Side-chain chemistry at a nanobody interface with a BrnT family toxin

This site on a BrnT family toxin poses a mixed chemical problem. Its strands display leucine, isoleucine and phenylalanine side chains, with glutamates, lysines and polar loops close by. A binder has to cover the nonpolar surface while leaving the polar groups with either water or a suitable partner.

The target sequence is: MKILAKPIAFEWDKGNINKNLTKHNVTDKEAEEVFGNKPLKIFEDIKHSEEEQRFVAYGKTDSKRSLVIVFTLRKEKIRVISARNQSKKERREYEKQIKTNTKV

The starting nanobody is: QVQLVESGGGVVQPGRSLRLSCAASGFTSGTLRMGWYRQAPGKQRELVAYILAKSGRPRYADSVKGRFTISRDNSKNTMYLQMNSLKPEDTAVYYCARLVLRDFLYYYWGQGTQVTVSS

Backbone model:
Amino acid sequence: MKILAKPIAFEWDKGNINKNLTKHNVTDKEAEEVFGNKPLKIFEDIKHSEEEQRFVAYGKTDSKRSLVIVFTLRKEKIRVISARNQSKKERREYEKQIKTNTKV
Amino acid sequence: QVQLVESGGGVVQPGRSLRLSCAASGFTSGTLRMGWYRQAPGKQRELVAYILAKSGRPRYADSVKGRFTISRDNSKNTMYLQMNSLKPEDTAVYYCARLVLRDFLYYYWGQGTQVTVSS
Repeated sequence: MKILAKPIAFEWDKGNINKNLTKHNVTDKEAEEVFGNKPLKIFEDIKHSEEEQRFVAYGKTDSKRSLVIVFTLRKEKIRVISARNQSKKERREYEKQIKTNTKV
Repeated sequence: QVQLVESGGGVVQPGRSLRLSCAASGFTSGTLRMGWYRQAPGKQRELVAYILAKSGRPRYADSVKGRFTISRDNSKNTMYLQMNSLKPEDTAVYYCARLVLRDFLYYYWGQGTQVTVSS
């Protein structure tokens, strides 16, 4: 077997630590929780510059807070750029996509 | 079980070409991107090129733009890296990799194939 499947880690430094707490009342821990909870939906951000591809994650924290997270990958780690509450429209779309994917 | 198997590495002279292949099996859905990384002795692993799974859009590191081409054949579940105009600084172990969303976000890596560019 040539494959090691490990959850990827997060990158936090002075450039992004606590920024979303200040801007959006979302702790760094809450942002990380989204990536560990189901359901999680991830899309590429096509308007992104070619130097650093961004992704958008939709999901929930441990306390069921619905967040949208813009992130990139640096050195194979998740670098959170923005974490905020989903809008009402975004939450409706997220919940619609969950229902289409929940049944076996 | 999932597998990524690289092939096509070797020893070549500067200016020549090689084509790397990465055969994937066992992946169902959830791939966000697939790509090639390389690691030269004493250096950190670096991204060479990738394809975004949904759009198919390729992206390249500046050091290989215009010389390397990434592509895929979905019918064979295989990704390729065409490496033209090879230089000694391209010498490295080349890894294929997939970023996959399952119950969590995972990187999957192959074991690598050696590319050596020397006289």

All structures and binding effects described here are computed, and however reasonable they look, none has been measured. Numbering runs sequentially along each chain and follows no antibody scheme. Target residues are labelled as such, and all others belong to the nanobody.

In the starting model, the third binding loop, CDR3, supplies much of the interface, with L105, Y106 and Y107 lying along the target's strands. L32 in CDR1 meets target I42, while Y50, L52 and R59 in CDR2 face the more polar region around target E44, S49 and Q53. Each candidate is made from the current lead and compared with it, beginning with this design.

1. With F27->W/Y107->R, predicted affinity falls. In the current lead, F27 in CDR1 only grazes target I3, whereas Y107 rests against target I8, L73 and E76. The candidate cannot be placed reliably, so its new contacts are unknown. Trading the ring at 107 for a charged chain may cost nonpolar contact, but the larger ring at 27 could also contribute. Neither substitution is kept.

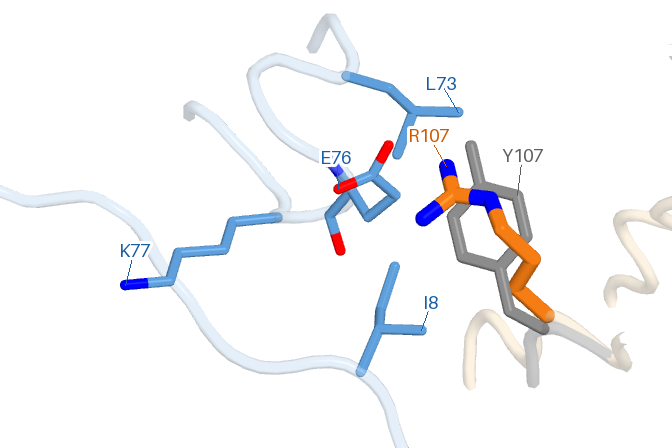
Y107->R is laid onto the earlier design's pose, with the old side chain in gray, the new one in orange and target I8, L73, E76 and K77 in blue. The close-ups each come from a single predicted structure, whose polar contacts are dashed; the text counts only contacts that most of the models share.

2. L105->Y/Y106->Q is predicted to impair binding severely. L105 sits among target I8, I42, F71 and I78, and its backbone hydrogen-bonds to that of target I8. Y106 lies over target A5, K6 and P7. No dependable pose emerges for the candidate. Tyrosine may be too bulky or too polar for the leucine's place, though this pair alone cannot assign the blame. The starting design stays.

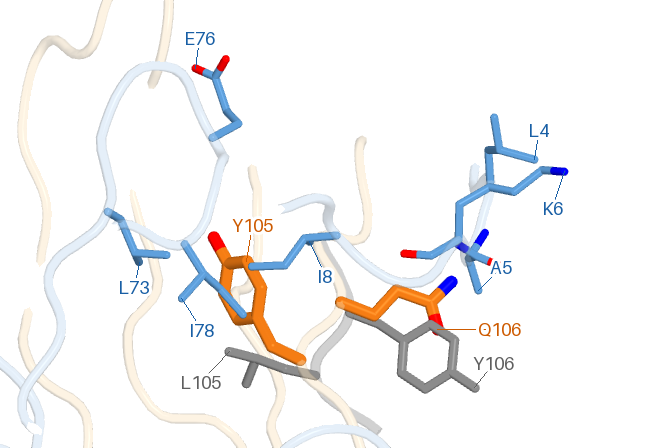
L105->Y/Y106->Q is overlaid on the earlier pose beside target A5, K6, I8, L73 and I78.

3. L105->Q makes predicted affinity fall sharply, and it is discarded. Again the model finds no trustworthy placement, but here a single substitution is responsible. Glutamine is close to leucine in size, which points to polarity as the problem. Among target I8, I42, F71 and I78, an amide would give up water and find no side chain to hydrogen-bond with.

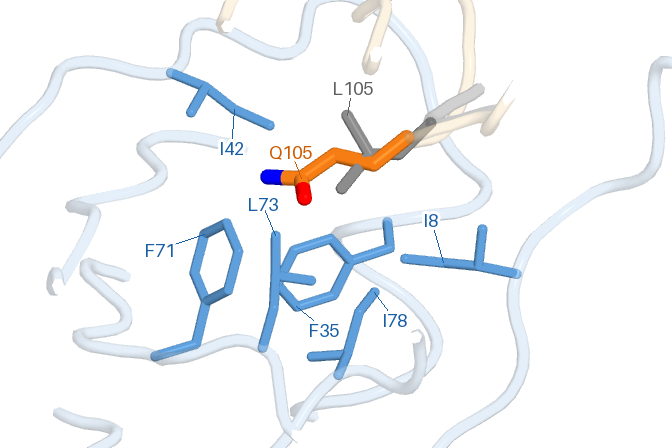
L105->Q is superimposed on the earlier pose among target I8, F35, I42, F71 and I78.

4. With Y106->Q, predicted affinity rises. Glutamine only skims target A5, K6 and P7, which the ring covered, and L4 and Y108 lose contact with target I3. The gains come in CDR2, where L52 reaches target F55 and the backbones of K54 and S55 hydrogen-bond to target E44. Removing the ring may let the whole nanobody settle differently. This candidate becomes the current lead, and it implicates L105->Y as the damaging part of candidate 2.

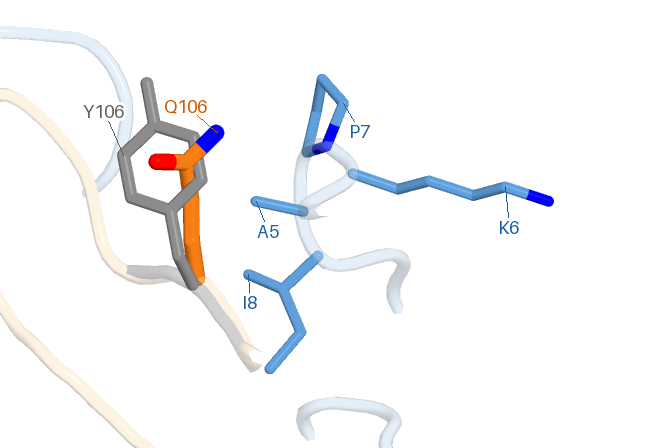
Y106->Q is shown beside target A5, K6, P7 and I8.

5. The modelled interface deteriorates with K54->H. Lysine's backbone bonds to target E44, whereas histidine makes only glancing contact there. S55 also loses its bonds to that glutamate and L52 leaves target F55, although R33 gains a hydrogen bond to target Q53. A side chain can apparently matter even when the backbone makes the contact, perhaps by shaping the loop. K54 is retained.

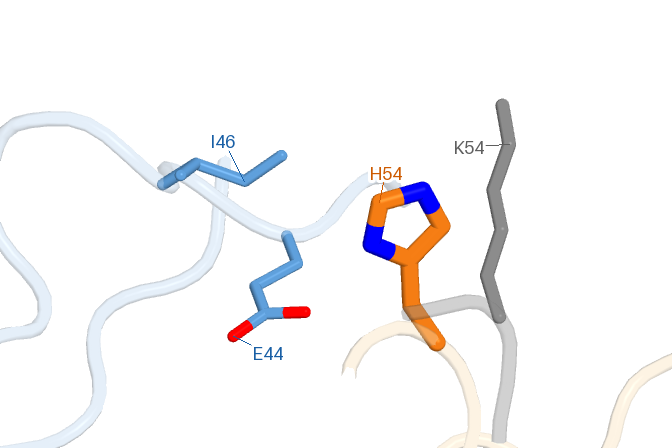
K54->H appears with target E44 and I46.

6. L52->G/F104->Q is predicted to improve binding. Glycine gives up most of leucine's contact with target E44, Q53 and F55, but CDR1 engages instead: L32 meets target F55, and both its backbone and the R33 side chain hydrogen-bond to target Q53. Position 104 exchanges a faint contact with target F35 for equally faint ones with target A5, K6 and P7. Clearing space at 52 is a plausible cause, although the pair does not isolate it. Both substitutions pass into the current lead.

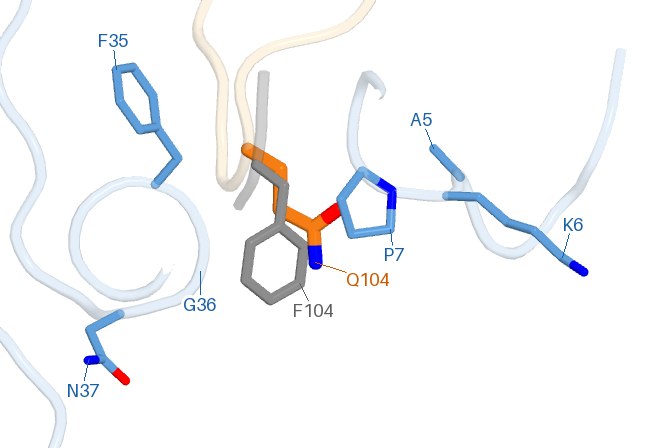
F104->Q is drawn with target A5, K6, P7 and F35.

7. G52->Y/A53->D is predicted to be highly damaging. Both original residues are small and only brush target E44 and Q53. Tyrosine now presses against target Q53 and F55, and the hydrogen bonds from L32, R33 and Y50 to target Q53 disappear. Aspartate meanwhile brings a negative charge close to target E44. Crowding and repulsion are both reasonable explanations, and neither substitution goes forward.

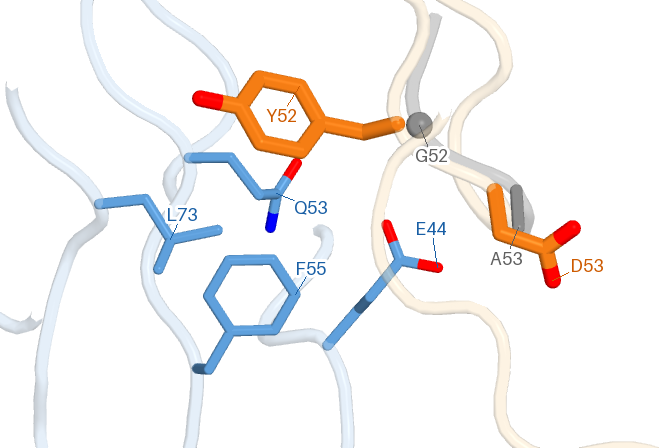
G52->Y/A53->D is shown with target E44, Q53, F55 and L73.

8. R33->L/R59->N leaves predicted affinity about level. At 33, a hydrogen bond to target Q53 gives way to nonpolar contact with target F55. At 59, the long arginine bonds to the backbone of target S49, E50 and E51 and lies against target E52, whereas the shorter asparagine scarcely reaches that loop. An even result can mean either neutral substitutions or a gain cancelling a loss. The current lead is unchanged.

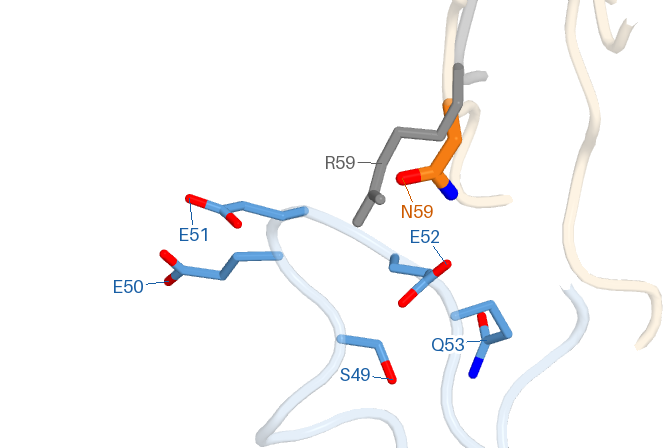
R59->N is pictured beside target S49, E50, E51, E52 and Q53.

9. R33->L alone is predicted to be advantageous. Leucine lies against target Q53 and F55, and the A53 backbone gains a hydrogen bond to target E44. Covering the aromatic ring and adding this bond appear to outweigh the losses, which include the bonds from R33 and L32 to target Q53. This candidate becomes the current lead. It differs from candidate 8 only at 59, so R59->N probably cancels the benefit there.

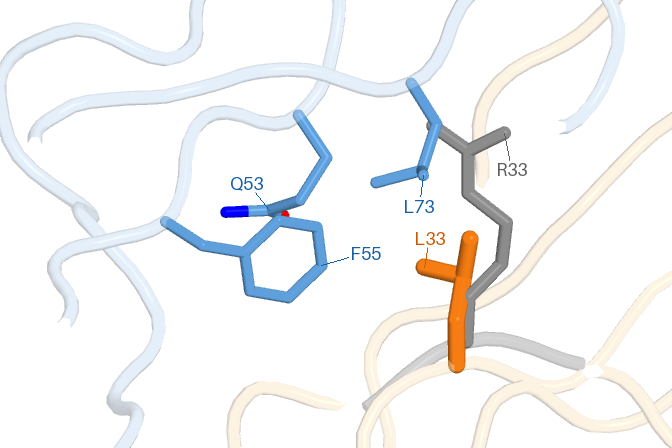
R33->L appears with target Q53, F55 and L73.

10. Predicted affinity falls steeply with G52->Y/L105->A. In the current lead, G52 just grazes target E44, while L105 nestles among target I8, F35, I42, F71 and I78. The candidate has no reliable pose. Alanine would leave much of that hydrophobic patch uncovered and tyrosine could crowd CDR2, so either or both may be responsible. Both are dropped.

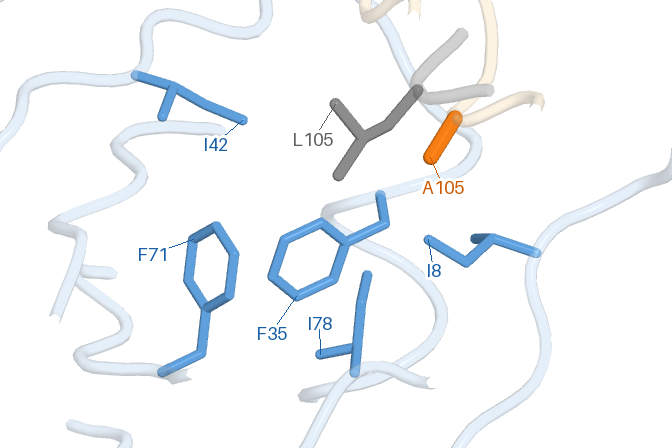
L105->A is drawn among target I8, F35, I42, F71 and I78.

11. L33->I/Y107->D is predicted to impair binding greatly, and the pair is rejected. L33 covers target Q53 and F55, and Y107 covers target I8, L73 and E76, but their replacements cannot be positioned with confidence. Aspartate would remove the ring and put an acid near target E76. Isoleucine branches closer to the backbone than leucine does and may fit differently. Their separate costs are unknown.

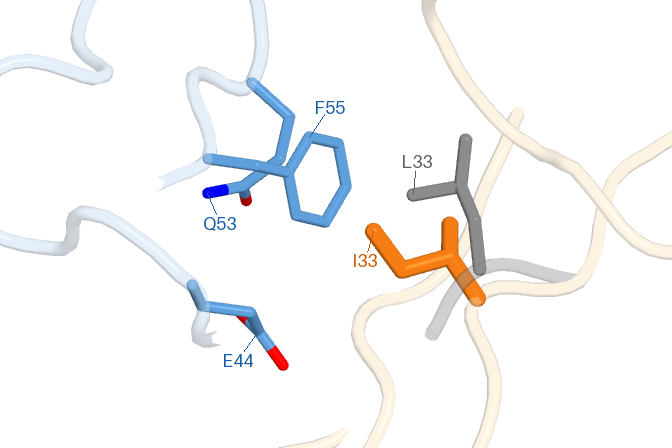
L33->I is laid onto the earlier pose near target E44, Q53 and F55.

12. With L32->K/Y107->R, the modelled interface deteriorates markedly. Lysine stays against target I42 and bonds to its backbone, but loses leucine's contact with target F55. Arginine keeps target I8 and forms a backbone-to-backbone bond with target K6, yet gives up target L73 and E76. L105 also slips away from target I78. The new hydrogen bonds seem unable to repay the cost of putting charges on nonpolar surface, and the current lead stands.

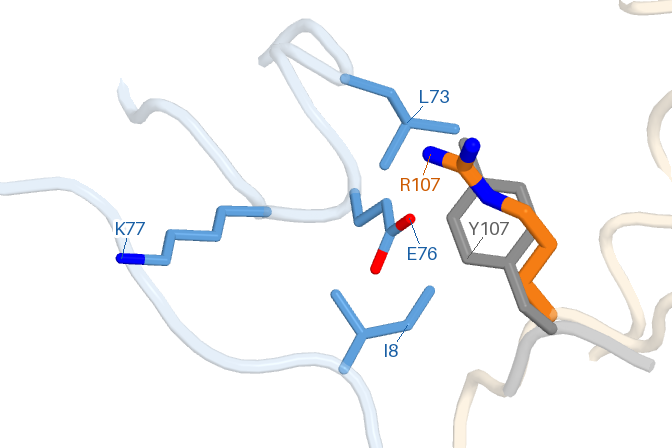
Y107->R is shown with target I8, L73, E76 and K77.

13. G52->N is predicted to be damaging. Asparagine hydrogen-bonds to target E44 and Q53, where glycine makes almost no contact. However, the backbones of A53 and S55 lose their bonds to target E44, and L33 leaves target Q53. As with leucine and tyrosine, a side chain here seems to make its own contacts at its neighbours' expense. Glycine remains.

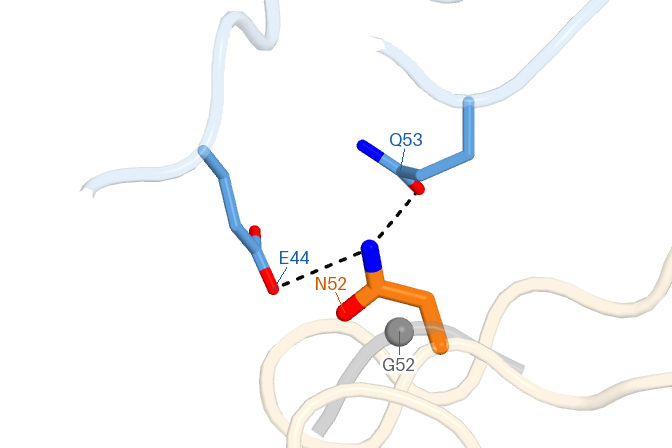
G52->N is pictured with target E44 and Q53.

14. Predicted affinity falls with K54->V/Q106->Y. Valine preserves the backbone bond to target E44. Tyrosine lies more fully on target K6 and P7 than glutamine does, and L105 regains its backbone bond with target I8, but D103 loses its salt bridge to target K38. The result agrees with the preference for glutamine in candidate 4, although valine may share the cost. Neither is adopted.

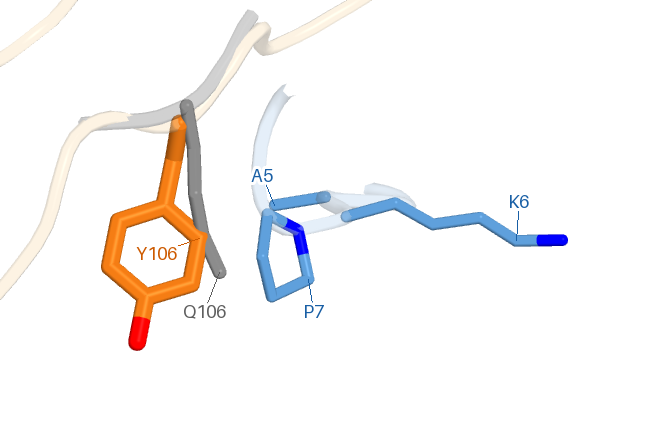
Q106->Y appears beside target A5, K6 and P7.

15. L33->R/R57->T is predicted to impair binding. Arginine at 33 hydrogen-bonds to target Q53 and reaches target L73, but gives up leucine's contact with target F55, and the A53 and K54 backbones release target E44. Threonine at 57 loses only a marginal contact with target S49 and E50. Given candidate 9, the reversal at 33 is the likelier cause. The current lead keeps L33 and R57.

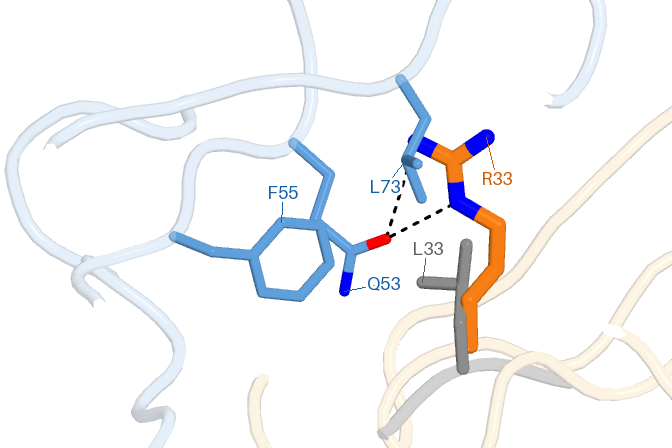
L33->R is drawn with target Q53, F55 and L73.

16. Q104->F is predicted to be tolerated, with little change either way. Glutamine has no lasting target contact, and phenylalanine merely brushes target F35. L4 loses target I3 and A53 its bond to target E44, at no evident cost. Because this reverses half of candidate 6 without penalty, L52->G probably accounts for that gain. Q104 stays.

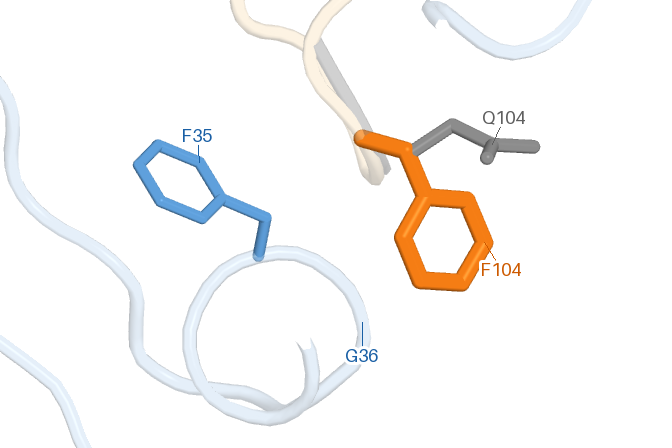
Q104->F is shown near target F35 and G36.

17. With Y108->L, predicted affinity holds roughly steady. Tyrosine rests on target I3 and A5, while leucine finds no persistent partner. This contact near the target's N terminus therefore seems to contribute little, a reminder that touching the target does not make a residue essential. Y108 remains in the current lead.

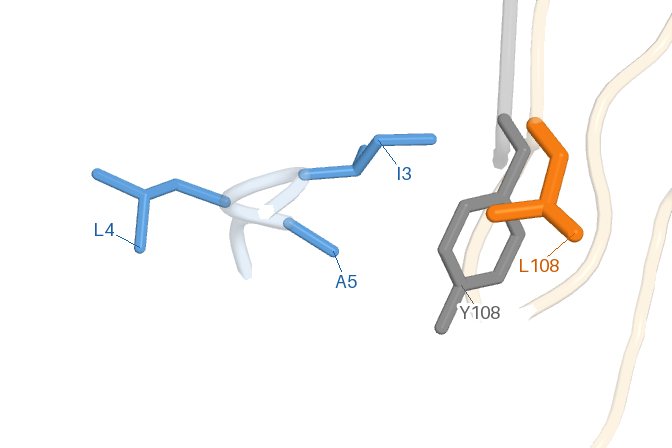
Y108->L appears with target I3, L4 and A5.

18. The modelled interface deteriorates severely with L32->V/Q106->F. Valine still meets target I42 and F55, and phenylalanine leans on target K6, which glutamine only skims. Elsewhere L33 loses target Q53, Y37 loses target E76, and A53 loses its bond to target E44. A shorter chain at 32 or a ring at 106 may shift the nanobody, but these modest contact changes do not explain so large an effect. The pair is discarded.

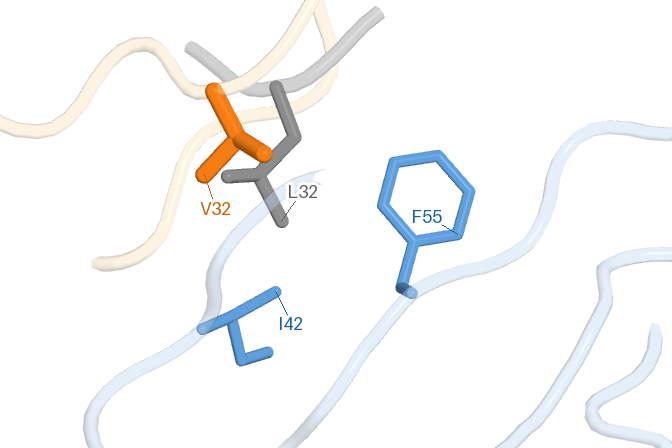
L32->V is pictured beside target I42 and F55.

19. S29->G leaves the modelled interface about as good as before. Neither residue at this CDR1 position holds a contact with the target. Q106 gains contact with target A5 and L4 loses target I3, with no apparent net effect. The substitution is not carried forward.

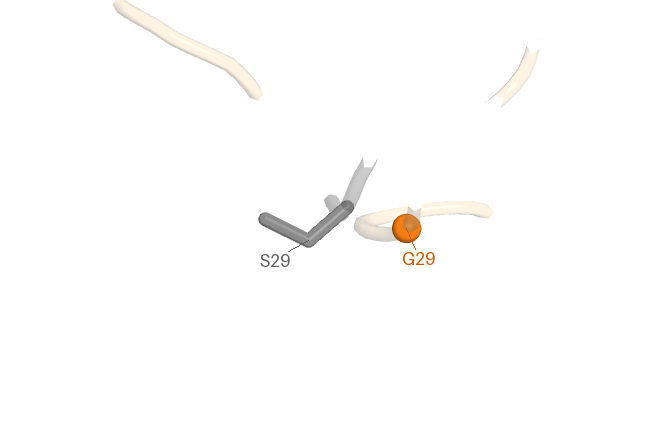
S29->G is shown with no target residue close enough to be drawn.

The best design overall is candidate 9, which carries R33->L/L52->G/F104->Q/Y106->Q. It is predicted to bind far better than the start, although confidence in its modelled interface is only moderate.

Its sequence is: QVQLVESGGGVVQPGRSLRLSCAASGFTSGTLLMGWYRQAPGKQRELVAYIGAKSGRPRYADSVKGRFTISRDNSKNTMYLQMNSLKPEDTAVYYCARLVLRDQLQYYWGQGTQVTVSS

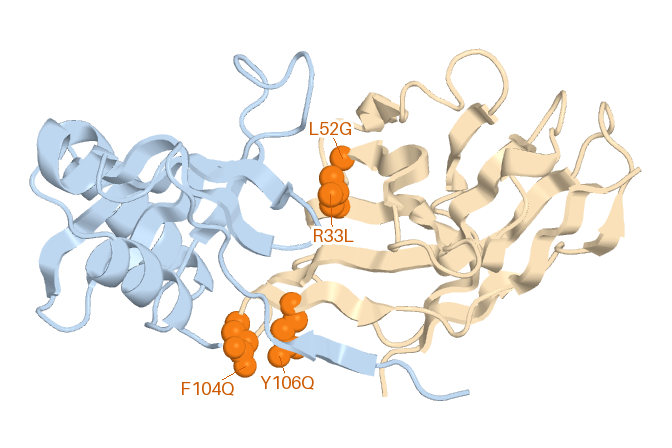
The whole final complex has the target in pale blue and the nanobody in pale orange, with side chains that differ from the start as orange spheres.

For this target, the predictions favor nonpolar side chains on the hydrophobic face of the strands. The clearest case is leucine at 105, set among target I8, F35, I42, F71 and I78: every candidate that replaces it fares far worse. Leucine is also preferred to arginine at 33, over target Q53 and F55. Leucine at 32, on target I42 and F55, and tyrosine at 107, on target I8, L73 and E76, look worth keeping, though that evidence comes only from paired substitutions.

At the polar edge, the predictions favor glycine at 52, which seems to leave room for the backbone of A53, K54 and S55 to bond to target E44. They prefer lysine to histidine at 54, and a long arginine at 59 to reach the acidic target loop from S49 to Q53. At 106 they favor glutamine over an aromatic ring, while 29, 104 and 108 tolerate the alternatives tried.

The models argue against polar or charged groups on the hydrophobic patch, against bulk at 52 and, less certainly, against acids near target E44 or E76. Here an added contact is best judged together with the neighbouring contacts it displaces.